Side-chain substitutions in a minibinder for a Paenibacillus FeS cluster biogenesis domain-containing protein

Target sequence, possibly one domain of the full protein: MRIEVRDAAERAIINRLGGSGFTLKLVYDSEGCGCAVSGVPQIWVIDPIEPSADNPAAALSPVLILYEKRQEVFFEEQMRLDYDTEKKAFQLKSDQQIYNAGITLLDKRSAAGERR

Starting minibinder, 72 residues: QARRRSVPVLRRDRDGRRFRRGPIEGPAVEFTVMYRDGSLVTPRNLSKETAERIVRAAEKYDIVAIRAEYEQ

Backbone model:
């Protein structure tokens, strides 16, 4: 599974988070207690960690994006992360479908999450 | 009133460890996926092809049940 980070998305990530001190993670939230949960993937900002068997990398450059191995079946092999400057939101999509067009980065970092 | 039809597309056979797989009929309102540990993920906006791939690969990912909801 691979995610191409488009230039606009790279710039938006750097502008918001800087060039270091974070890892991104693509997640379907499995704690949805409501039956009306949107069922769309989110992107979490977490403390830096390395890829692992349980959390492999979907992107190594320009930023690290991890995912859960058991969730890879929900995604296509080739996807793109883009950024809509008018909506100020990221878009995860492929040639065949849009996974989420309204992604905002959810900051889960312990030290930098001063607004938790 | 919108009517929804829920179809099991993967379920455990009563006789043992074998799973029974049903066909994907087309676009669905929701796909509810249950892992062996009981956790649920309900992805939306999946293509028919992706849904079919999930059903085929379910044992590899410890998925034990899948239900598709269709609108009539």
């Amino acid at each position: 599974m691979r995610i191409e980070v488009r230039d606009a998305a790279e710039r938006a990530i750097i502008n918001r988070l800087g060039g270091s001190g974070f890892t991104l993670k693509l997640v379907y939230d499995s704690e949805g207690c409501g039956c009306a949960v949107s069922g769309v993937p989110q992107i979490w900002v977490i403390d830096p960690i390395e890829p692992s068997a349980d959390n492999p990398a979907a992107a190594l450059s320009p930023v690290l994006i991890l995912y859960e191995k058991r969730q890879e079946v929900f995604f296509e092999e080739q996807m793109r992360l883009d950024y809509d400057t008018e909506k100020k939101a990221f878009q995860l999509k492929s040639d065949q479908q849009i996974y989420n067009a309204g992604i905002t980065l959810l900051d889960k970092r312990s030290a930098a999450g001063e607004r938790r | 009133q919108a009517r929804r039809r829920s179809v099991p597309v993967l379920r455990r056979d009563r006789d043992g460890r074998r799973f029974r797989r049903g066909p994907i009929e087309g676009p669905a309102v929701e796909f509810t996926v249950m892992y062996r540990d009981g956790s649920l993920v309900t992805p939306r906006n999946l293509s028919k092809e992706t849904a079919e791939r999930i059903v085929r690969a379910a044992e590899k990912y410890d998925i034990v049940a899948i239900r598709a909801e269709y609108e009539q």

The site comprised the target's helical stretch from Lys69 to Phe74, strand residues Gln97 and Tyr99, and loop residues Tyr28, Ser30, Ser38, Gly39, Phe75, Glu76 and Gln96. The binder faced it with its third and fourth strands, its helix and nearby loops. All structures and binding changes described here were computed, not measured. Every substitution was in the binder, and each variant was built on and compared with the current lead, initially the starting design.

Variant 1 combined p.Tyr35Ile, p.Ser39Pro and p.Pro43Phe. On the binder's strands, Tyr35 had rested against target Arg70 and Phe74 and hydrogen-bonded to the Arg70 backbone, Ser39 had also bonded to Arg70, and Pro43 had met target Tyr28 and Phe74. The variant ranked far worse, with no reliable placement on the target. Losing two hydrogen-bonding hydroxyls or crowding position 43 could have been responsible.

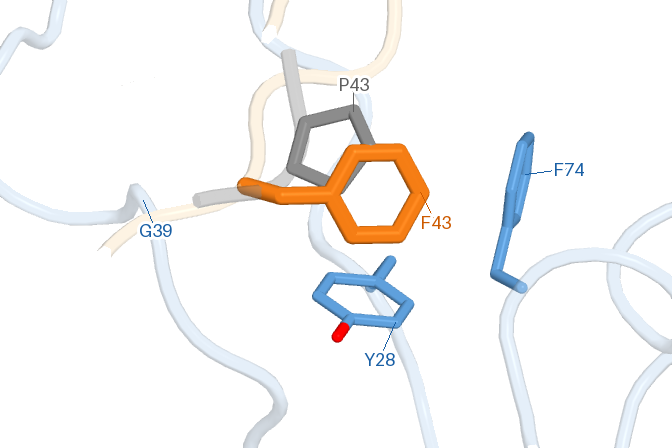
The p.Pro43Phe substitution beside target Tyr28, Gly39 and Phe74, with the old side chain gray, the new one orange and target residues blue. Throughout, dashed lines are the polar contacts of just the one model drawn; the text follows the consensus of the predictions, so the two can differ.

Variant 2 carried p.Leu46Met, in a loop where leucine had grazed target Phe74 and Gln97. Predicted affinity was essentially unchanged, and the lead was retained. Methionine brushed target Tyr28 and Gln97, apparently trading one marginal hydrophobic contact for another.

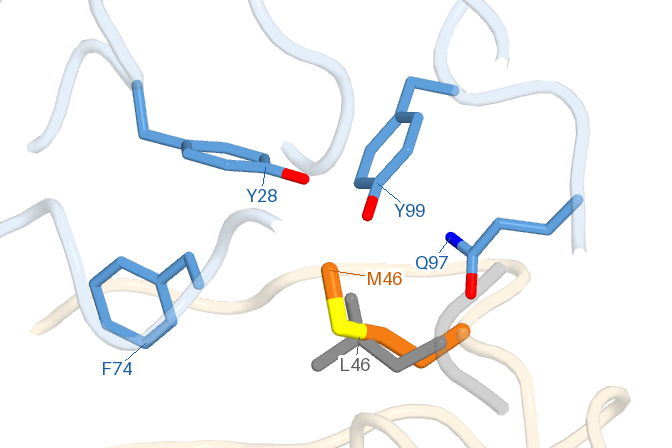
The p.Leu46Met substitution with target Tyr28, Phe74, Gln97 and Tyr99.

Variant 3 paired p.Tyr35Ser with p.Val41Leu, replacing the tyrosine beside target Arg70 and a fourth-strand valine that had touched target Tyr28 and Phe74. Computed binding fell sharply, and no dependable complex emerged. Serine was probably too short to reach the arginine's backbone, although the larger leucine may also have interfered.

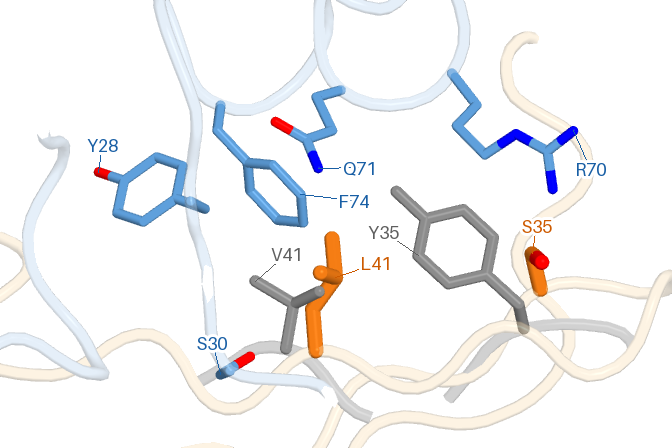
The p.Val41Leu and p.Tyr35Ser substitutions with target Tyr28, Ser30, Arg70, Gln71 and Phe74.

In variant 4, p.Glu30Asp altered a strand residue without lasting target contact, and p.Arg53Met replaced a helix residue hydrogen-bonded to the backbone of target Phe75. It ranked worse. Asp30 remained uninvolved, while Met53 only skimmed target Val73 and Phe75. The likelier cause was that methionine could not donate arginine's hydrogen bond.

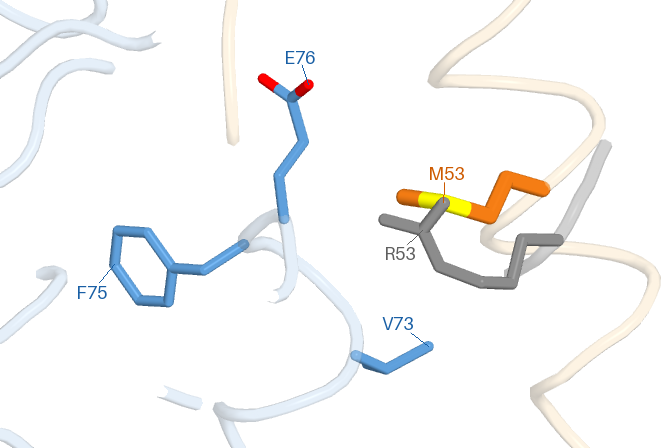
The p.Arg53Met substitution with target Val73, Phe75 and Glu76.

Variant 5 introduced p.Val33Leu alone, on the third strand, where valine had lain against target Phe74. Predicted affinity was lower. Leucine kept that contact, but binder Tyr35 lost its own with the same ring, suggesting that the longer side chain disturbed a close fit.

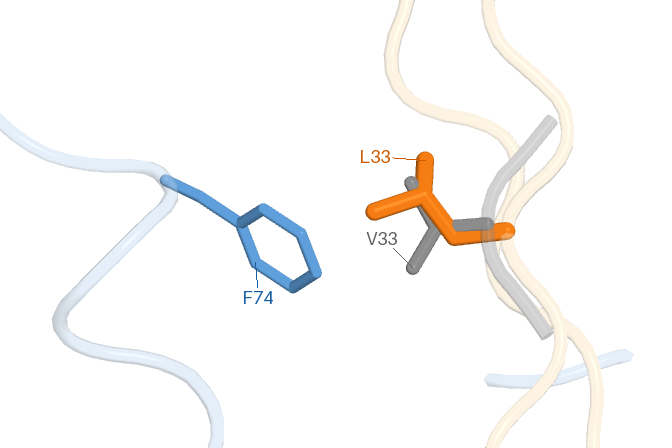
The p.Val33Leu substitution beside target Phe74.

Variant 6 made the single substitution p.Pro43Tyr, where proline had nestled against target Tyr28 and Phe74. It ranked far worse, and its position on the target was uncertain. The space between the chains probably could not accommodate another aromatic ring, which would also fit the result with phenylalanine in variant 1.

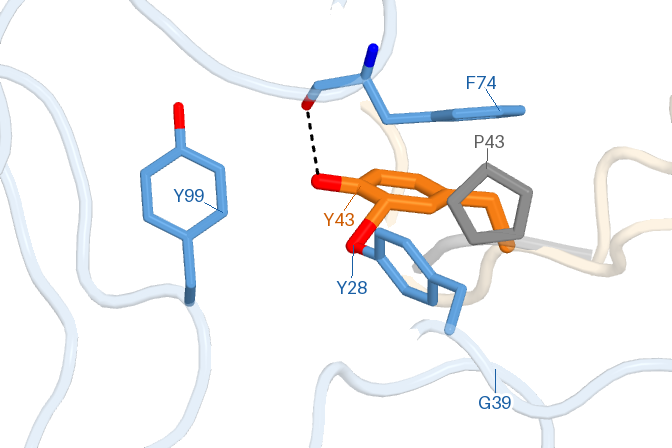
The p.Pro43Tyr substitution with target Tyr28, Gly39, Phe74 and Tyr99.

Variant 7 changed two loop residues through p.Asp37Ala and p.Ser47Ala. Asp37 had formed a salt bridge with target Arg70, and the backbone of Ser47 had hydrogen-bonded to target Gln97. Computed binding went down steeply. Neither alanine held a persistent contact. Removing the negative charge opposite Arg70 was a plausible cause, though it was not tested alone.

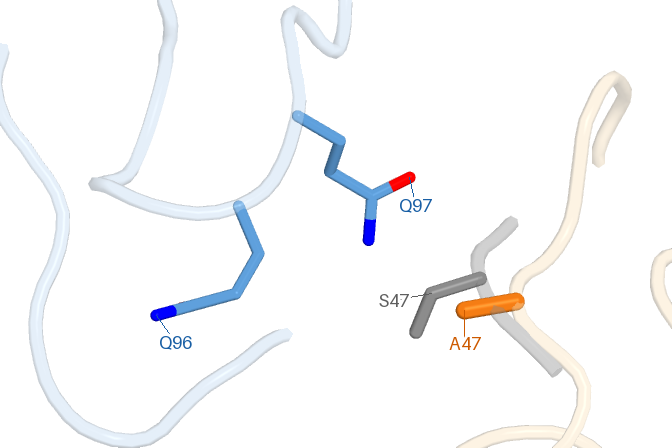
The p.Ser47Ala substitution with target Gln96 and Gln97.

Variant 8 contained p.Val41Thr, p.Arg44Glu and p.Ser47Thr. Val41 had contacted target Tyr28 and Phe74, Arg44 on the same strand had paired backbone to backbone with target Gly39, and Ser47 had bonded to target Gln97. The variant ranked about level with the lead and was not adopted. Thr41, shaped much like valine, kept both contacts, and Glu44 kept the pairing despite its reversed charge. Thr47 leaned on Gln97 without the hydrogen bond, and binder Tyr35 lost touch with target Phe74. Both lost contacts thus seemed dispensable, which pointed toward Asp37 in variant 7 and left variant 5 only partly explained.

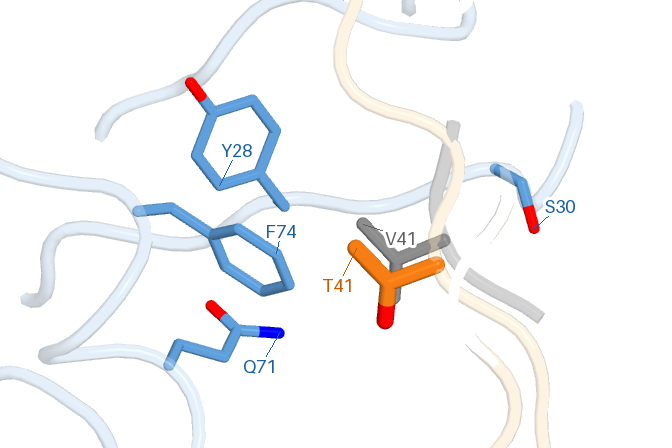
The p.Val41Thr substitution with target Tyr28, Ser30, Gln71 and Phe74.

Variant 9 brought together p.Arg53Ile, p.Ile54Leu and p.Ile63Thr. In the binder's helix, Arg53 had bonded to the target Phe75 backbone and Ile54 had sat against target Val73 and Phe74; loop residue Ile63 had only grazed Val73. Predicted affinity was much lower, with no trustworthy binding geometry. Losing the arginine's hydrogen bond may have been compounded by reshaping its hydrophobic neighbor.

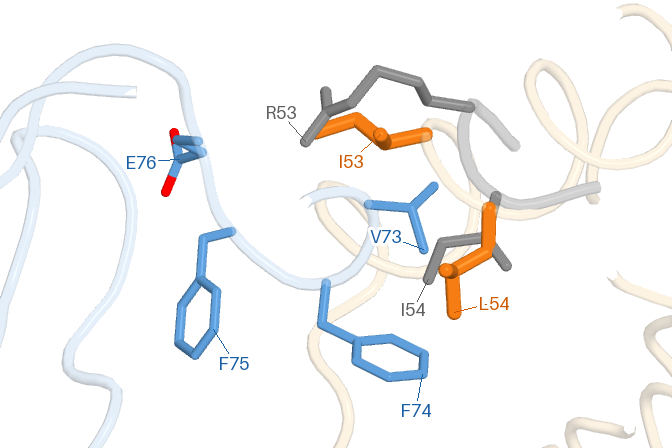
The p.Arg53Ile and p.Ile54Leu substitutions, overlaid on the earlier design's pose, with target Val73, Phe74, Phe75 and Glu76.

Variant 10 carried p.Glu49Arg and p.Thr50Met in the helix. Glu49 had made no steady contact, and Thr50 had lightly touched target Phe74, Glu76 and Gln97. Computed binding went up, and this became the current lead. Arg49 formed a salt bridge with target Glu76, and Met50 lay against the same residue. Complementary charge and a longer reach probably suited this acidic spot, but their shares could not be separated.

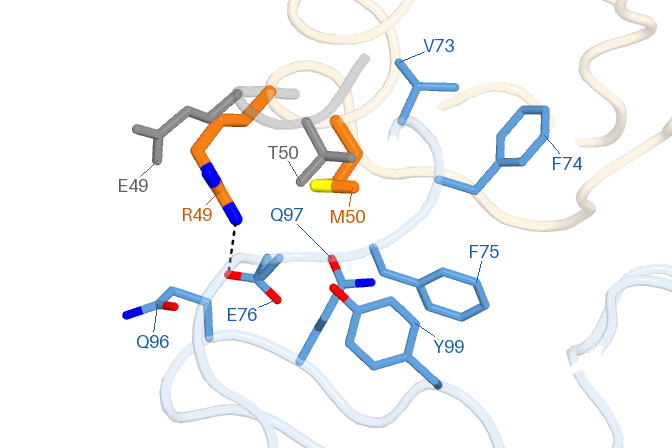
The p.Thr50Met and p.Glu49Arg substitutions with target Glu76 and its neighbors, including Phe74 and Gln97.

Variant 11 combined p.Ile54Leu with p.Tyr61Ala. Ile54 had contacted target Val73 and Phe74, while Tyr61, farther along the helix, had covered target Arg70, Glu72 and Val73 and hydrogen-bonded to Glu72. It ranked far worse. Leu54 kept both contacts, but Ala61 reached only Val73, and a backbone hydrogen bond from binder Asn45 to target Gln97 did not compensate. The missing ring and hydroxyl were the likelier cause.

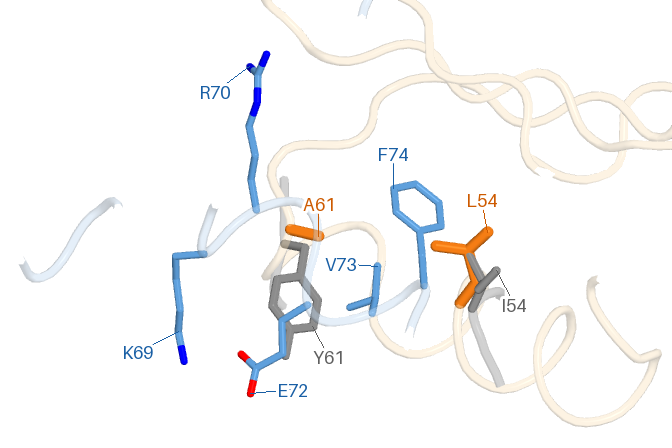
The p.Tyr61Ala and p.Ile54Leu substitutions with target Lys69, Arg70, Glu72, Val73 and Phe74.

In variant 12, p.Asp37Trp, p.Ile54Val and p.Tyr61Arg replaced the salt-bridge partner of target Arg70 and the two helix residues resting on target Val73. Predicted affinity dropped greatly, and the binder could not be placed with confidence. The combination removed a negative charge and added a positive one near Arg70, which may have been unfavorable, as may the smaller side chain at position 54.

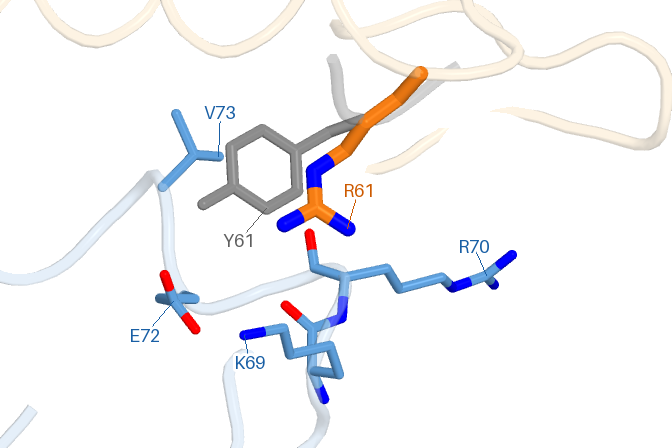
The p.Tyr61Arg substitution, overlaid on the earlier design's pose, with target Lys69, Arg70, Glu72 and Val73.

Variant 13 comprised p.Val33Asn, p.Met50Ile and p.Tyr61Leu. The original residues had met target Phe74, Glu76 and the Arg70, Glu72 and Val73 patch, respectively. Computed binding went far down, leaving no credible pose. A polar amide beside Phe74, a shorter reach toward Glu76 and the missing hydroxyl for Glu72 were all possible causes.

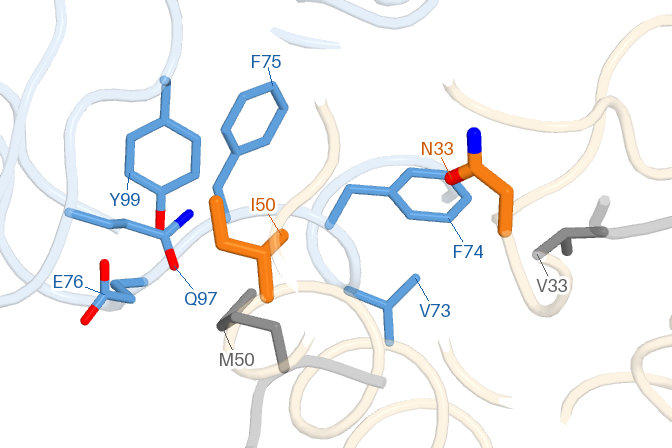
The p.Met50Ile and p.Val33Asn substitutions, overlaid on the earlier design's pose, with target residues including Phe74, Glu76 and Gln97.

Variant 14 joined p.Leu40Pro to p.Arg49Leu. Leu40, on the fourth strand, had brushed target Ser30 and Glu31, and Arg49 had paired with target Glu76. This design ranked far worse. Pro40 just reached Ser30, and Leu49 made no lasting contact. Beyond the lost salt bridge, proline may have distorted a strand that carried several interface residues.

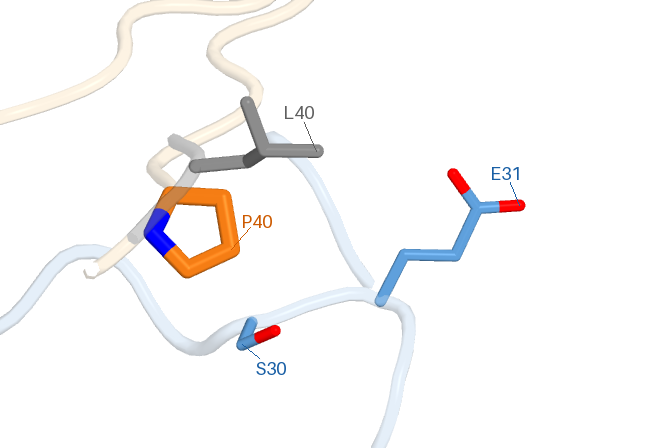
The p.Leu40Pro substitution with target Ser30 and Glu31.

Variant 15 carried p.Met50Gln and p.Arg53Gln. Met50 had lain against target Glu76, and in this lead Arg53 had bonded to the backbones of target Val73 and Phe75 and formed a salt bridge with target Glu77. Predicted affinity was lower. Gln50 made only glancing contacts, and Gln53 scarcely reached Val73. Glutamine presumably lacked the length and charge to replace arginine, though position 50 may have contributed.

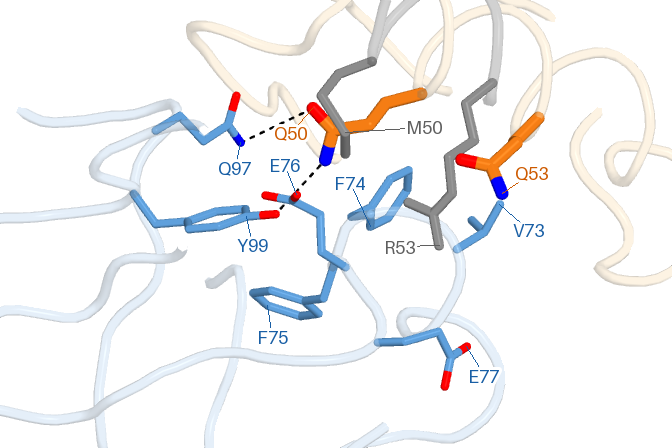
The p.Met50Gln and p.Arg53Gln substitutions with target Val73 to Glu77, Gln97 and Tyr99.

Variant 16 introduced p.Arg44Ser opposite target Gly39 and p.Met50Tyr where methionine had touched target Glu76. Computed binding went down. Ser44 kept the backbone pairing and added a hydrogen bond to Gly39, while Tyr50 bonded to Glu76 and also contacted target Gln97. These added contacts did not explain the decline.

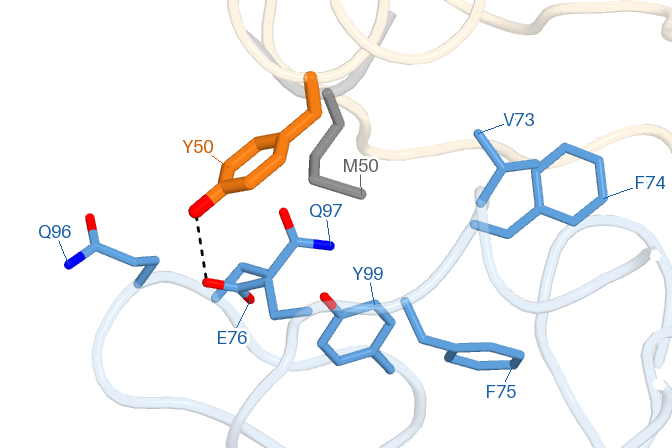
The p.Met50Tyr substitution with target residues including Phe74, Glu76 and Gln97.

Variant 17 made one substitution, p.Ala28Val, at a loop position with no steady target contact. It ranked better and became the current lead. Valine likewise stayed clear of the target, so any benefit was presumably indirect, perhaps through the binder's own fold.

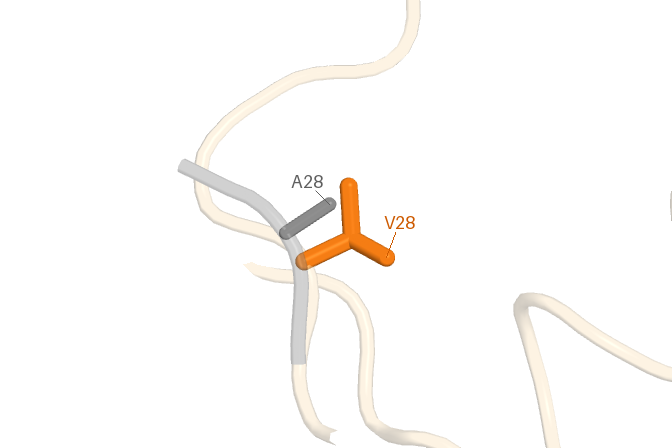
The p.Ala28Val substitution, with no target residue near enough to be drawn.

Variant 18 combined p.Arg11Gln, p.Pro43Leu and p.Asn45Asp. In this lead, neither first-strand Arg11 nor loop residue Asn45 had held a lasting contact, whereas Pro43 had met target Tyr28 and Phe74. Predicted affinity was higher, and all three substitutions passed into the current lead. Only Leu43 engaged the target, against the same two rings. A flexible aliphatic side chain may have fitted where aromatic ones had not, but the other two substitutions also made the binder more negative, and none was isolated.

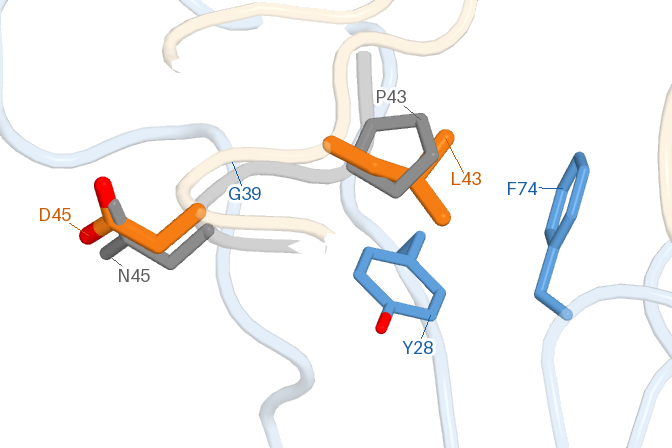
The p.Pro43Leu and p.Asn45Asp substitutions with target Tyr28, Gly39 and Phe74.

Variant 19 paired p.Tyr35Leu with p.Ile54Tyr. Tyr35 had rested on target Arg70 and bonded to its backbone, and Ile54 had contacted target Val73 and Phe74. The variant ranked far worse and yielded no convincing complex. Leucine could not supply the hydrogen bond, and tyrosine may have been too bulky at position 54.

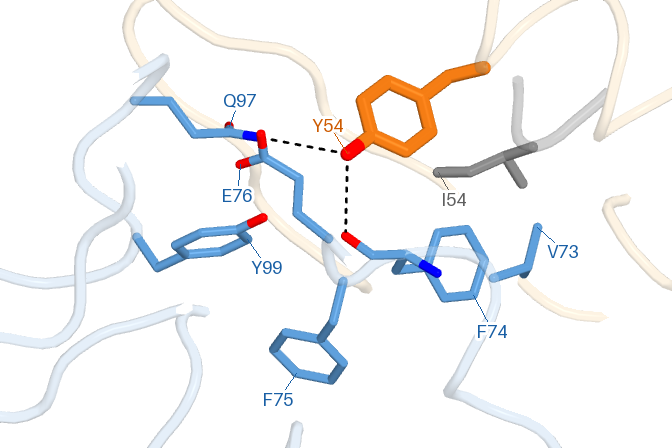
The p.Ile54Tyr substitution with target residues including Val73, Phe74 and Phe75.

The best design was therefore variant 18, carrying p.Arg11Gln, p.Ala28Val, p.Pro43Leu, p.Asn45Asp, p.Glu49Arg and p.Thr50Met. It ranked far better than the starting design, and its interface was predicted with confidence.

Final sequence: QARRRSVPVLQRDRDGRRFRRGPIEGPVVEFTVMYRDGSLVTLRDLSKRMAERIVRAAEKYDIVAIRAEYEQ

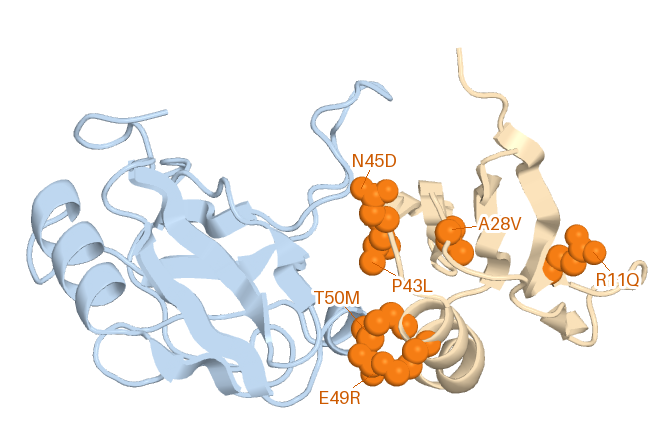
The whole final complex, with the target pale blue, the binder pale orange and side chains that differ from the start as orange spheres.

Overall, the predictions favored small to medium aliphatic side chains around target Tyr28, Val73 and Phe74, supplied by binder Val33, Val41, Leu43 and Ile54, with threonine apparently tolerated at position 41. Around target Arg70 and Glu72, they favored the rings and hydroxyls of binder Tyr35 and Tyr61, the negative charge of Asp37 and the hydroxyl of Ser39. At the target's Phe75 and Glu76 loop, they favored long, positive Arg49 and Arg53 alongside flexible Met50. Binder position 44 paired with target Gly39 through its backbone, whichever side chain was tried. The clearest things to avoid, each tested alone, were tyrosine at binder position 43 and leucine at position 33. Every variant that replaced binder Tyr35, Asp37, Arg53, Ile54 or Tyr61 also ranked worse, although always in combination with other substitutions.